User: How does an antibody grip a site where exposed strands mix hydrophobic side chains, charges and backbone groups that need hydrogen-bond partners? The target is a dodecin domain-containing protein.

Target sequence: MSVLKVIEVLANSDKSWEDAAQTAVEQASKSVKNIRSVYINEQSATVKDGKMDNYRVNVKITFEVK

Starting antibody Fv: VH: QVQLVQSGAEVKKPGASVKVSCKASGYTDEFSIINWMRQAPGQGLEWMGWIQPINGGATYADKFQGRVTFTLDTSISTAYMELSRLRSDDTAVYYCARIDDSEDVGTFALDIWGQGTLVTVSS VL: DVVMTQSPLSLPVTLGQPASISCRSSQSLLDPMGNNMLHWYLQKPGQSPQLLIYLASNRASGVPDRFSGSGSGTDFTLKISRVEAEDVGVYYCMQSLKTLRTFGQGTKLEIK

In silico complex, binder last:
């Protein structure tokens, strides 16, 4: 029987929310194995000169522990 | 047992900065996410923000954005909170606390708290 | 921001009697996995806060079973079945659903 566990990760990107979420998954992979899903809990962005500048996510990453 | 030990009380003048340390001991694993709170005399708890070891990322409550900086030194298991441009209404006890990362449930509760650091801002 | 509202703010209680503290949030604290991201803390006089209840209803290690939590979504309750002298202090709820954590105002429990 496996157990699912969740960690909360903040990440950001100059490119997109998708890239920020991907970065979070990659960083989490250094600490945990068997990542199964990512849930974007929050998205936001800073704005500079009328344009979105830095894209931020709070994600919950679910992984399996056997 | 895991403990968070904070630096000692500080007295500062308006306009100065303060840096409070929070050292973790008794850890068997990696350094946990650290939250910072403060409590003005006779008042409730106020969340200031948090910092995570996985990437050094920090989030600050809007009220403190631009005046507070969180840092980590994972080599000595120590988190730091620096608050700049101090005002008299920054007089408070400042607490660090860790997020519970126990294996059974990702709780995101603050299970271990430091003893608090009194920062007094007066002329 | 998620606003956490506690009631009552002051709670005088006779030793040995039950006590009940309410915490309401401005939005649901249920996460996608069905967990209520609501926690209760006690700050005894002169001490740091300590965790009592996590995820609405689970007692933290070392917390007596006279403490219980219940509720879901936006409406949560902390109960003490029989108040003891050591239960004096200020009780806080806190939400961890949103990145920007917020506390209730606190409920001061006193023995009358």
């Amino acid at each position: 029987m496996s157990v699912l566990k969740v960690i909360e990760v903040l990440a950001n990107s100059d490119k997109s929310w998708e890239d920020a979420a991907q970065t979070a998954v990659e960083q989490a992979s250094k600490s945990v194995k068997n990542i199964r899903s990512v849930y974007i809990n929050e998205q936001s962005a800073t704005v500079k000169d009328g344009k979105m500048d830095n894209y931020r996510v709070n994600v919950k990453i679910t992984f399996e522990v056997k | 047992q895991v403990q968070l030990v904070q630096s000692g009380a500080e007295v500062k003048k308006p306009g100065a900065s303060v840096k409070v340390s929070c050292k973790a001991s008794g850890y068997t694993d990696e350094f946990s996410i650290i939250n910072w709170m403060r409590q003005a005399p006779g008042q409730g708890l106020e969340w200031m923000g948090w910092i995570q070891p996985i990437n050094g990322g920090a989030t600050y409550a809007d009220k403190f954005q631009g005046r507070v900086t969180f840092t980590l030194d994972t080599s000595i298991s120590t988190a730091y909170m620096e608050l700049s441009r101090l005002r008299s209404d920054d007089t408070a006890v400042y607490y660090c606390a860790r997020i519970d990362d126990s294996e059974d449930v990702g709780t995101f509760a603050l299970d271990i708290w430091g003893q608090g650091t009194l920062v007094t801002v007066s002329s | 921001d998620v606003v956490m509202t506690q009631s009552p703010l002051s709670l005088p209680v006779t030793l040995g009697q039950p006590a009940s503290i309410s915490c309401r949030s401005s939005q649901s604290l249920l996460d996608p996995m069905g967990n209520n991201m609501l926690h209760w803390y006690l700050q005894k006089p002169g001490q740091s806060p300590q965790l009592l209840i996590y995820l609405a209803s689970n007692r933290a290690s070392g917390v007596p079973d006279r403490f219980s939590g219940s509720g879901s979504g936006t409406d949560f309750t902390l109960k003490i079945s029989r108040v003891e002298a050591e239960d004096v202090g200020v009780y806080y709820c806190m939400q961890s659903l949103k990145t920007l954590r917020t506390f209730g105002q606190g409920t001061k429990l006193e023995i009358k």

Expert: It has to match each kind of chemistry. I mark the antibody's heavy and light chains H: and L:, leave target residues unprefixed, and number each chain sequentially. All structures and effects here come from comparing computed models, not from measurement.

In the starting design, our first reference, H:Trp50 lies against Glu8 and Leu10, while H:Phe108 covers Val6, Ile7, Glu8 and Lys60. H:Ile54 spans Val9 and the helix residues Gln27 and Ala28. H:Gln52 and H:Asn55 hydrogen-bond to the Leu10 backbone, and L:Arg101 forms a salt bridge with Glu8.

User: What does L:M37R do in CDR-L1?

Expert: Predicted affinity falls. L:Met37 only grazes Lys60, and the arginine cannot be placed reliably. A positive charge near that lysine may be unwelcome, but the contacts do not settle it.

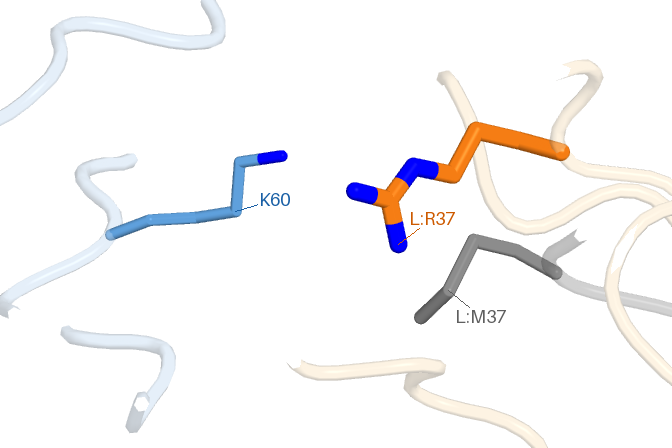
L:M37R beside Lys60, with the old side chain gray, the new one orange and the target blue. These views use one predicted model apiece and draw its polar contacts as dashes; some don't hold up in repeat predictions, and the text doesn't count them.

User: And H:S32A/I33N in CDR-H1?

Expert: The pair raises predicted affinity and becomes the reference. H:Ile33 hardly reaches Glu8, whereas asparagine hydrogen-bonds to its backbone, and L:Thr99 gains contact with Leu10. Neither residue at H:32 touches the target consistently. An amide satisfying the strand backbone is a plausible cause, though the two mutations are not separated.

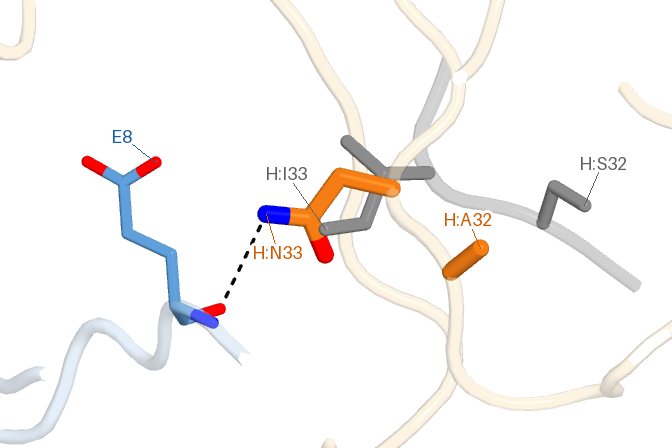
H:S32A/I33N with target Glu8.

User: What about H:E103D in CDR-H3?

Expert: Predicted affinity rises, so this mutation carries forward. The glutamate brushes Lys5, while the shorter aspartate keeps the charge but has no stable partner in this variant. H:Phe31 also loses its packing on Ile7, so the contacts leave the gain unexplained.

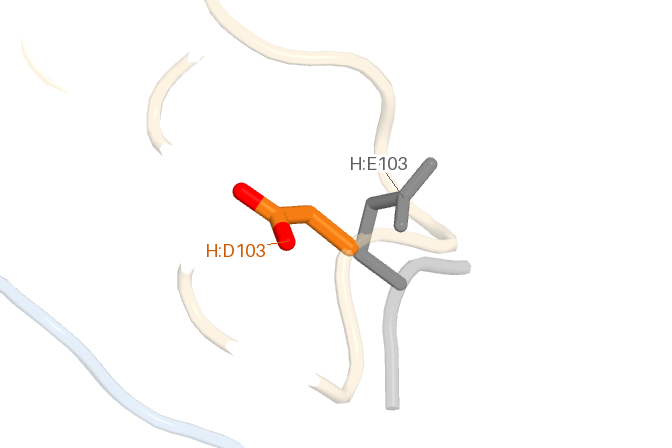
H:E103D, with no target residue near enough to draw.

User: How does L:T99I fare in CDR-L3?

Expert: It lowers predicted affinity. L:Thr99 touches Leu10, bonds through its backbone to Glu42, and uses its hydroxyl to bond with Glu42 and Asn58. Isoleucine rests against all three and keeps the backbone bond, but cannot make the hydroxyl's bonds. H:Trp50 also loses Leu10 and L:Lys98 loses Glu42, and extra packing by H:Ile54 apparently does not compensate.

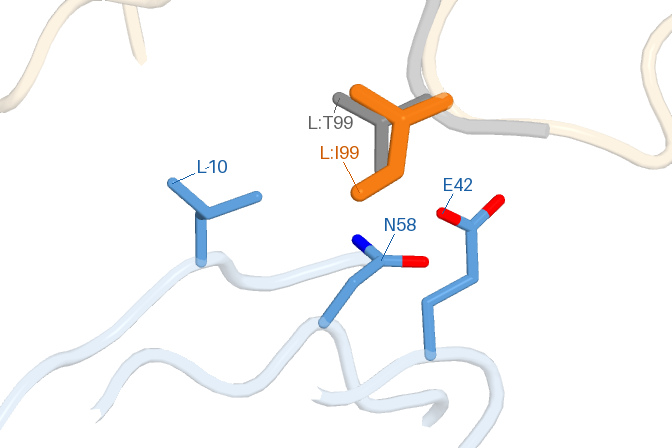
L:T99I among Leu10, Glu42 and Asn58.

User: And L:T99V?

Expert: Here too predicted affinity falls, and threonine stays. Valine makes the same contacts as isoleucine, and L:Lys98 again leaves Glu42. Because valine nearly matches threonine in shape, the missing hydroxyl is a likelier cause than bulk for both results.

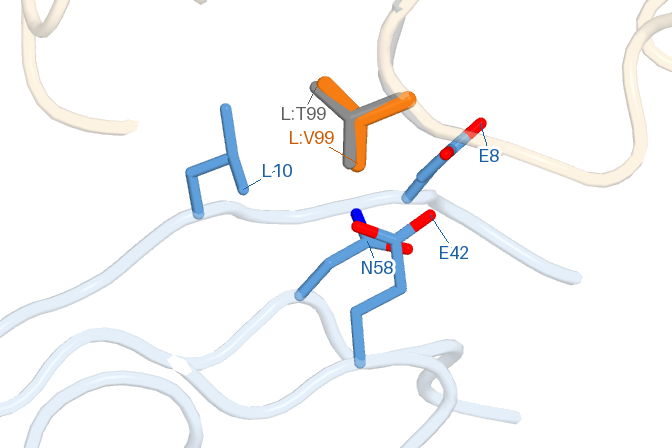
L:T99V with Glu8, Leu10, Glu42 and Asn58.

User: What happens with H:N33R/D104F, across CDR-H1 and CDR-H3?

Expert: Predicted affinity drops below the reference. H:Arg33 keeps the bond to the Glu8 backbone and adds a salt bridge to its side chain, and L:Asp31 pairs with Lys60. However, H:Phe104 gives up the aspartate's light contacts along Val3 to Val6, and H:Phe108 loses Val6. A looser CDR-H3 may outweigh the new salt bridges, though either mutation could be responsible.

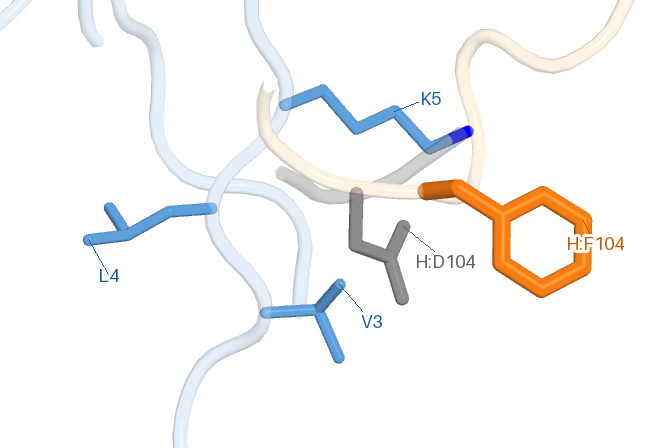
H:D104F near Val3, Leu4 and Lys5.

User: What about H:Q52Y in CDR-H2?

Expert: With tyrosine, predicted affinity falls. H:Gln52 lies against Val9 and Leu10 and bonds to the Leu10 backbone. The ring instead meets Glu8 and Val9 without that bond, and H:Asn55 loses its hydrogen bond to Gln27, although H:Ile54 gains contact there. The larger side chain may disturb how the loop sits.

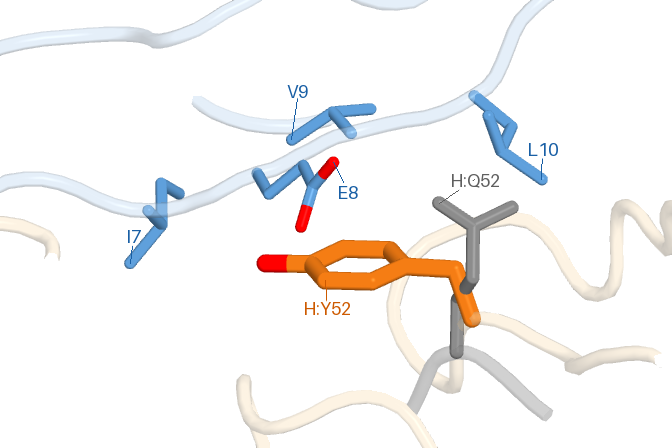
H:Q52Y alongside Ile7, Glu8, Val9 and Leu10.

User: And H:F108Y in CDR-H3?

Expert: That brings predicted affinity down. Of the phenylalanine's partners, Val6, Ile7, Glu8 and Lys60, tyrosine retains only Glu8, and H:Asn33 loses its bond to the Glu8 backbone. The added hydroxyl probably fits poorly where the ring meets nonpolar atoms.

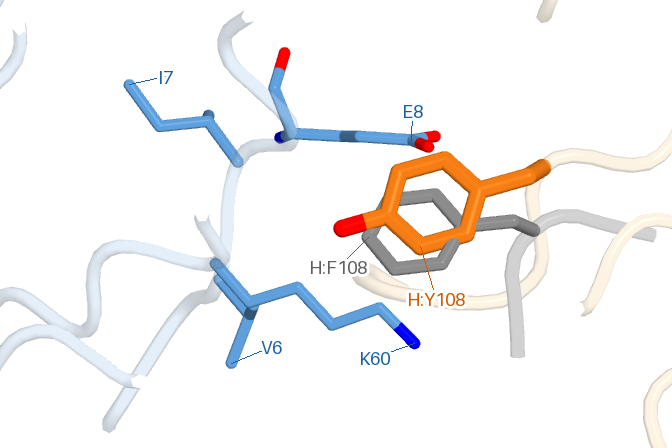
H:F108Y with Val6, Ile7, Glu8 and Lys60.

User: What does L:P32R do in CDR-L1?

Expert: Predicted affinity rises, making this the reference. Proline contacts Tyr39, while arginine reaches both Tyr39 and Lys60. It puts a positive charge near that lysine, and the H:Asn33 bond to Glu8 disappears, so the gain comes despite apparent costs. Broader packing by the long side chain may outweigh them.

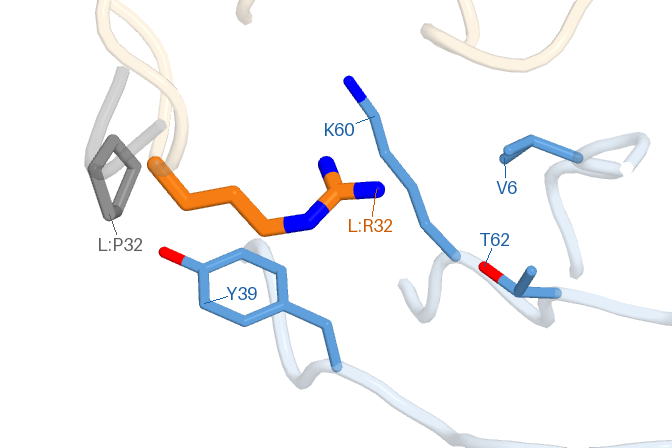
L:P32R with Val6, Tyr39, Lys60 and Thr62.

User: How about H:F31L in CDR-H1?

Expert: Predicted affinity is essentially unchanged, and the reference keeps phenylalanine. Its ring rests on Ile7, Ser31 and Val32, whereas leucine only skims the latter two, and H:Ile54 loses Ser31. This packing seems to contribute little here.

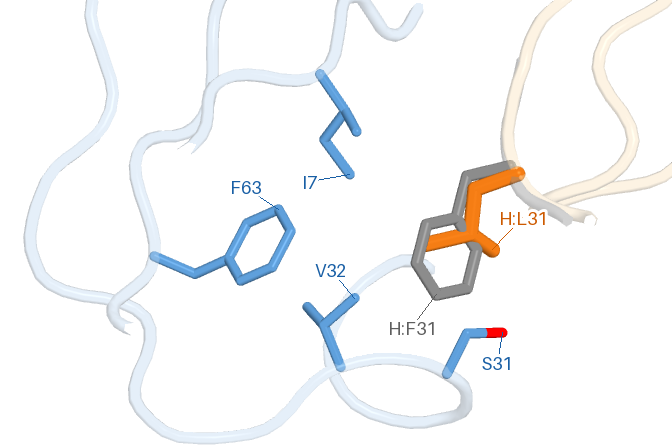
H:F31L near target Ile7, Ser31, Val32 and Phe63.

User: And H:Q52S in CDR-H2?

Expert: Serine raises predicted affinity and joins the reference. It gives up glutamine's packing and hydrogen bond at Leu10 and only just reaches Glu8. Around it, H:Asn33 regains the Glu8 backbone, H:Ile54 trades Ser31 for Ile7, and L:Thr99 leaves Leu10. A small residue may let its neighbours settle against the strand. That would also fit the tyrosine result, since both replacements lose the Leu10 bond but only the bulky one does worse.

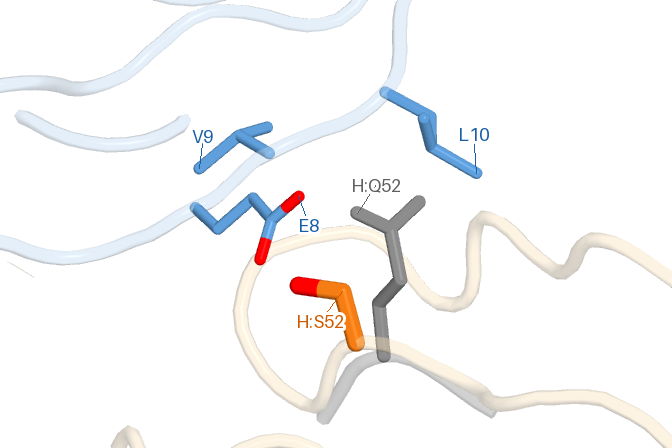
H:Q52S beside Glu8, Val9 and Leu10.

User: What comes of H:W50K/F108N, in CDR-H2 and CDR-H3?

Expert: Predicted affinity falls sharply. H:Trp50 covers Glu8 and Leu10, while lysine offers only a salt bridge to Glu8. H:Phe108 covers Val6 through Glu8, while asparagine scarcely meets Glu8. A new charge pair seems a poor substitute for two aromatic surfaces, although each mutation's share is unknown.

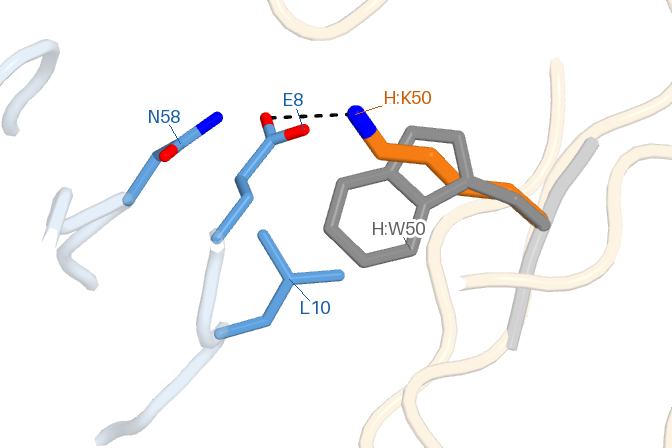
H:W50K with Glu8, Leu10 and Asn58.

User: And H:F31L/I54D, in CDR-H1 and CDR-H2?

Expert: There is a large fall in predicted affinity. H:Leu31 keeps just a trace of contact with Ser31, and H:Asp54 replaces isoleucine's packing on Ile7, Val9 and Ala28 with glancing contacts. H:Asn55 releases Gln27, and H:Thr59 releases Leu10. Since H:F31L alone is neutral in an earlier reference, the likelier cause is a carboxylate placed against the hydrophobic patch between strand and helix.

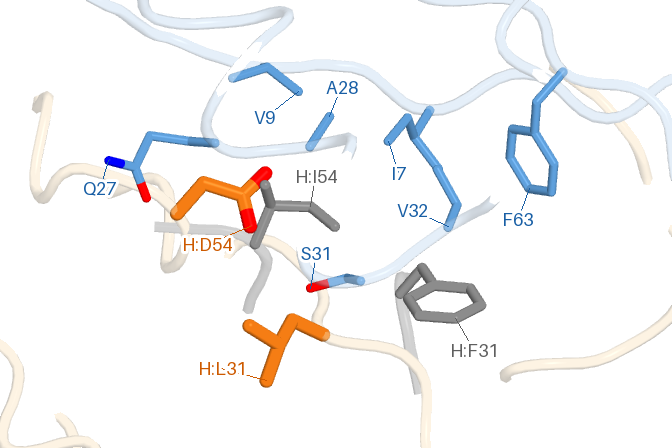
H:F31L/I54D with target Ile7, Val9, Gln27, Ala28, Ser31, Val32 and Phe63.

User: What about H:N33I/V105S, in CDR-H1 and CDR-H3?

Expert: Predicted affinity drops steeply. Isoleucine cannot make asparagine's bond to the Glu8 backbone, though H:Ser52 picks one up. Serine loses the faint touch of H:Val105 on Val6. Nearby, H:Ser102 leaves Lys5, and a backbone-to-backbone bond that H:Asp103 makes with Val6 in the current reference disappears. Both loops lose contacts, so neither mutation can take all the blame.

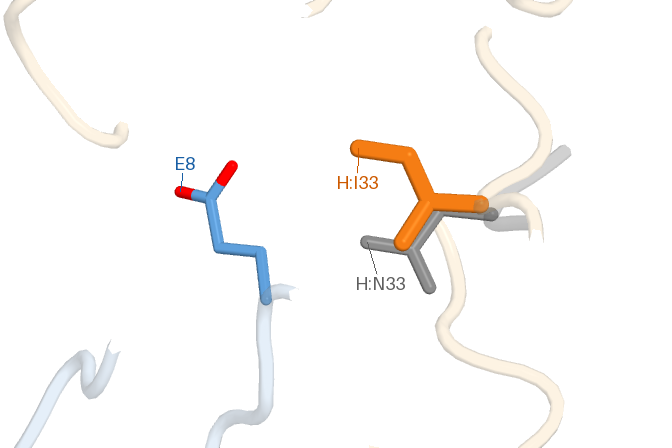
H:N33I next to Glu8.

User: How does H:S102D fare in CDR-H3?

Expert: It lowers predicted affinity greatly. Aspartate lies against Lys5 just as serine does, but H:Asp101 loses its salt bridge to that lysine and H:Asp103 loses its backbone bond to Val6, even as H:Phe108 gains Lys60. Another carboxylate among three aspartates may distort the loop through repulsion.

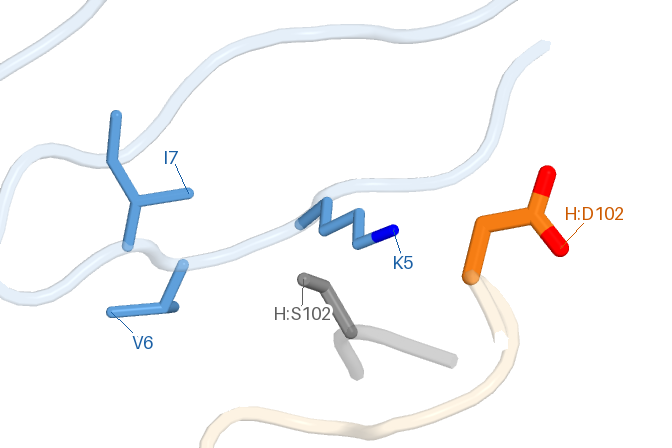
H:S102D alongside Lys5, Val6 and Ile7.

User: And H:V105S/L:R32S, in CDR-H3 and CDR-L1?

Expert: Predicted affinity falls far below the reference. L:Ser32 still touches Tyr39 and adds a hydrogen bond to it, but lacks arginine's reach to Lys60. H:Ser105 loses valine's slight contact with Val6, while H:Ser102, H:Asp103 and H:Asp104 lose their holds on Lys5, Val6 and Leu4, respectively. Both variants containing H:V105S loosen this loop, suggesting that valine supports its shape, but no variant isolates that mutation.

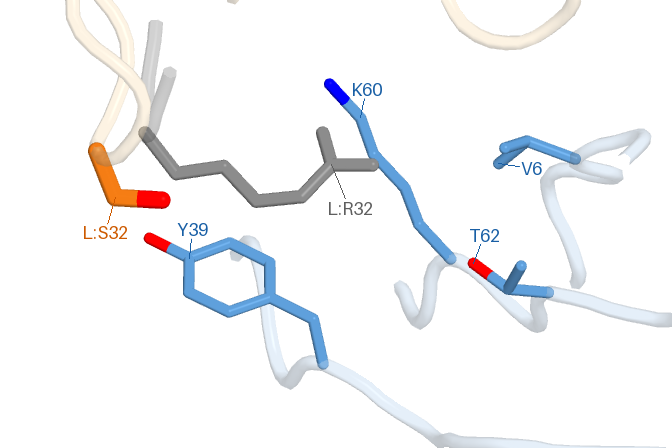
L:R32S with Val6, Tyr39, Lys60 and Thr62.

User: Which design ranks highest overall?

Expert: The one carrying H:S32A/I33N/Q52S/E103D and L:P32R. Its predicted affinity is far above that of the start, and its interface is modelled with confidence.

Its sequence: VH: QVQLVQSGAEVKKPGASVKVSCKASGYTDEFANINWMRQAPGQGLEWMGWISPINGGATYADKFQGRVTFTLDTSISTAYMELSRLRSDDTAVYYCARIDDSDDVGTFALDIWGQGTLVTVSS VL: DVVMTQSPLSLPVTLGQPASISCRSSQSLLDRMGNNMLHWYLQKPGQSPQLLIYLASNRASGVPDRFSGSGSGTDFTLKISRVEAEDVGVYYCMQSLKTLRTFGQGTKLEIK

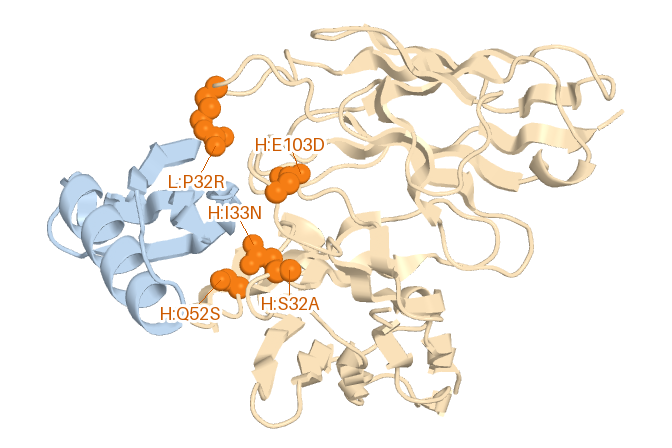
The whole final complex, with the target pale blue, the antibody pale orange and side chains that differ from the start as orange spheres.

User: So what does this target want from a binder?

Expert: The predictions favor nonpolar cover and backbone hydrogen bonds along the strand from Leu4 to Leu10. The cover comes from aromatic H:Trp50 and H:Phe108 and aliphatic H:Ile54. The bonds come from the amides of H:Asn33 and H:Asn55 and from the H:Asp103 backbone, with small serines preferred at H:52 and H:102. H:Asp101 and L:Arg101 meet the charges of Lys5 and Glu8. On the neighbouring strands, the models prefer a hydroxyl at L:99 for Glu42 and Asn58, and a long arginine at L:32 across Tyr39 and Lys60.

They disfavor bulk at H:52, tyrosine at H:108, a purely nonpolar residue at L:99, arginine at L:37 and more negative charge at H:102. Less certainly, because these mutations come in pairs, they also argue against charge at H:54, serine at H:105, and trading aromatic packing for a salt bridge.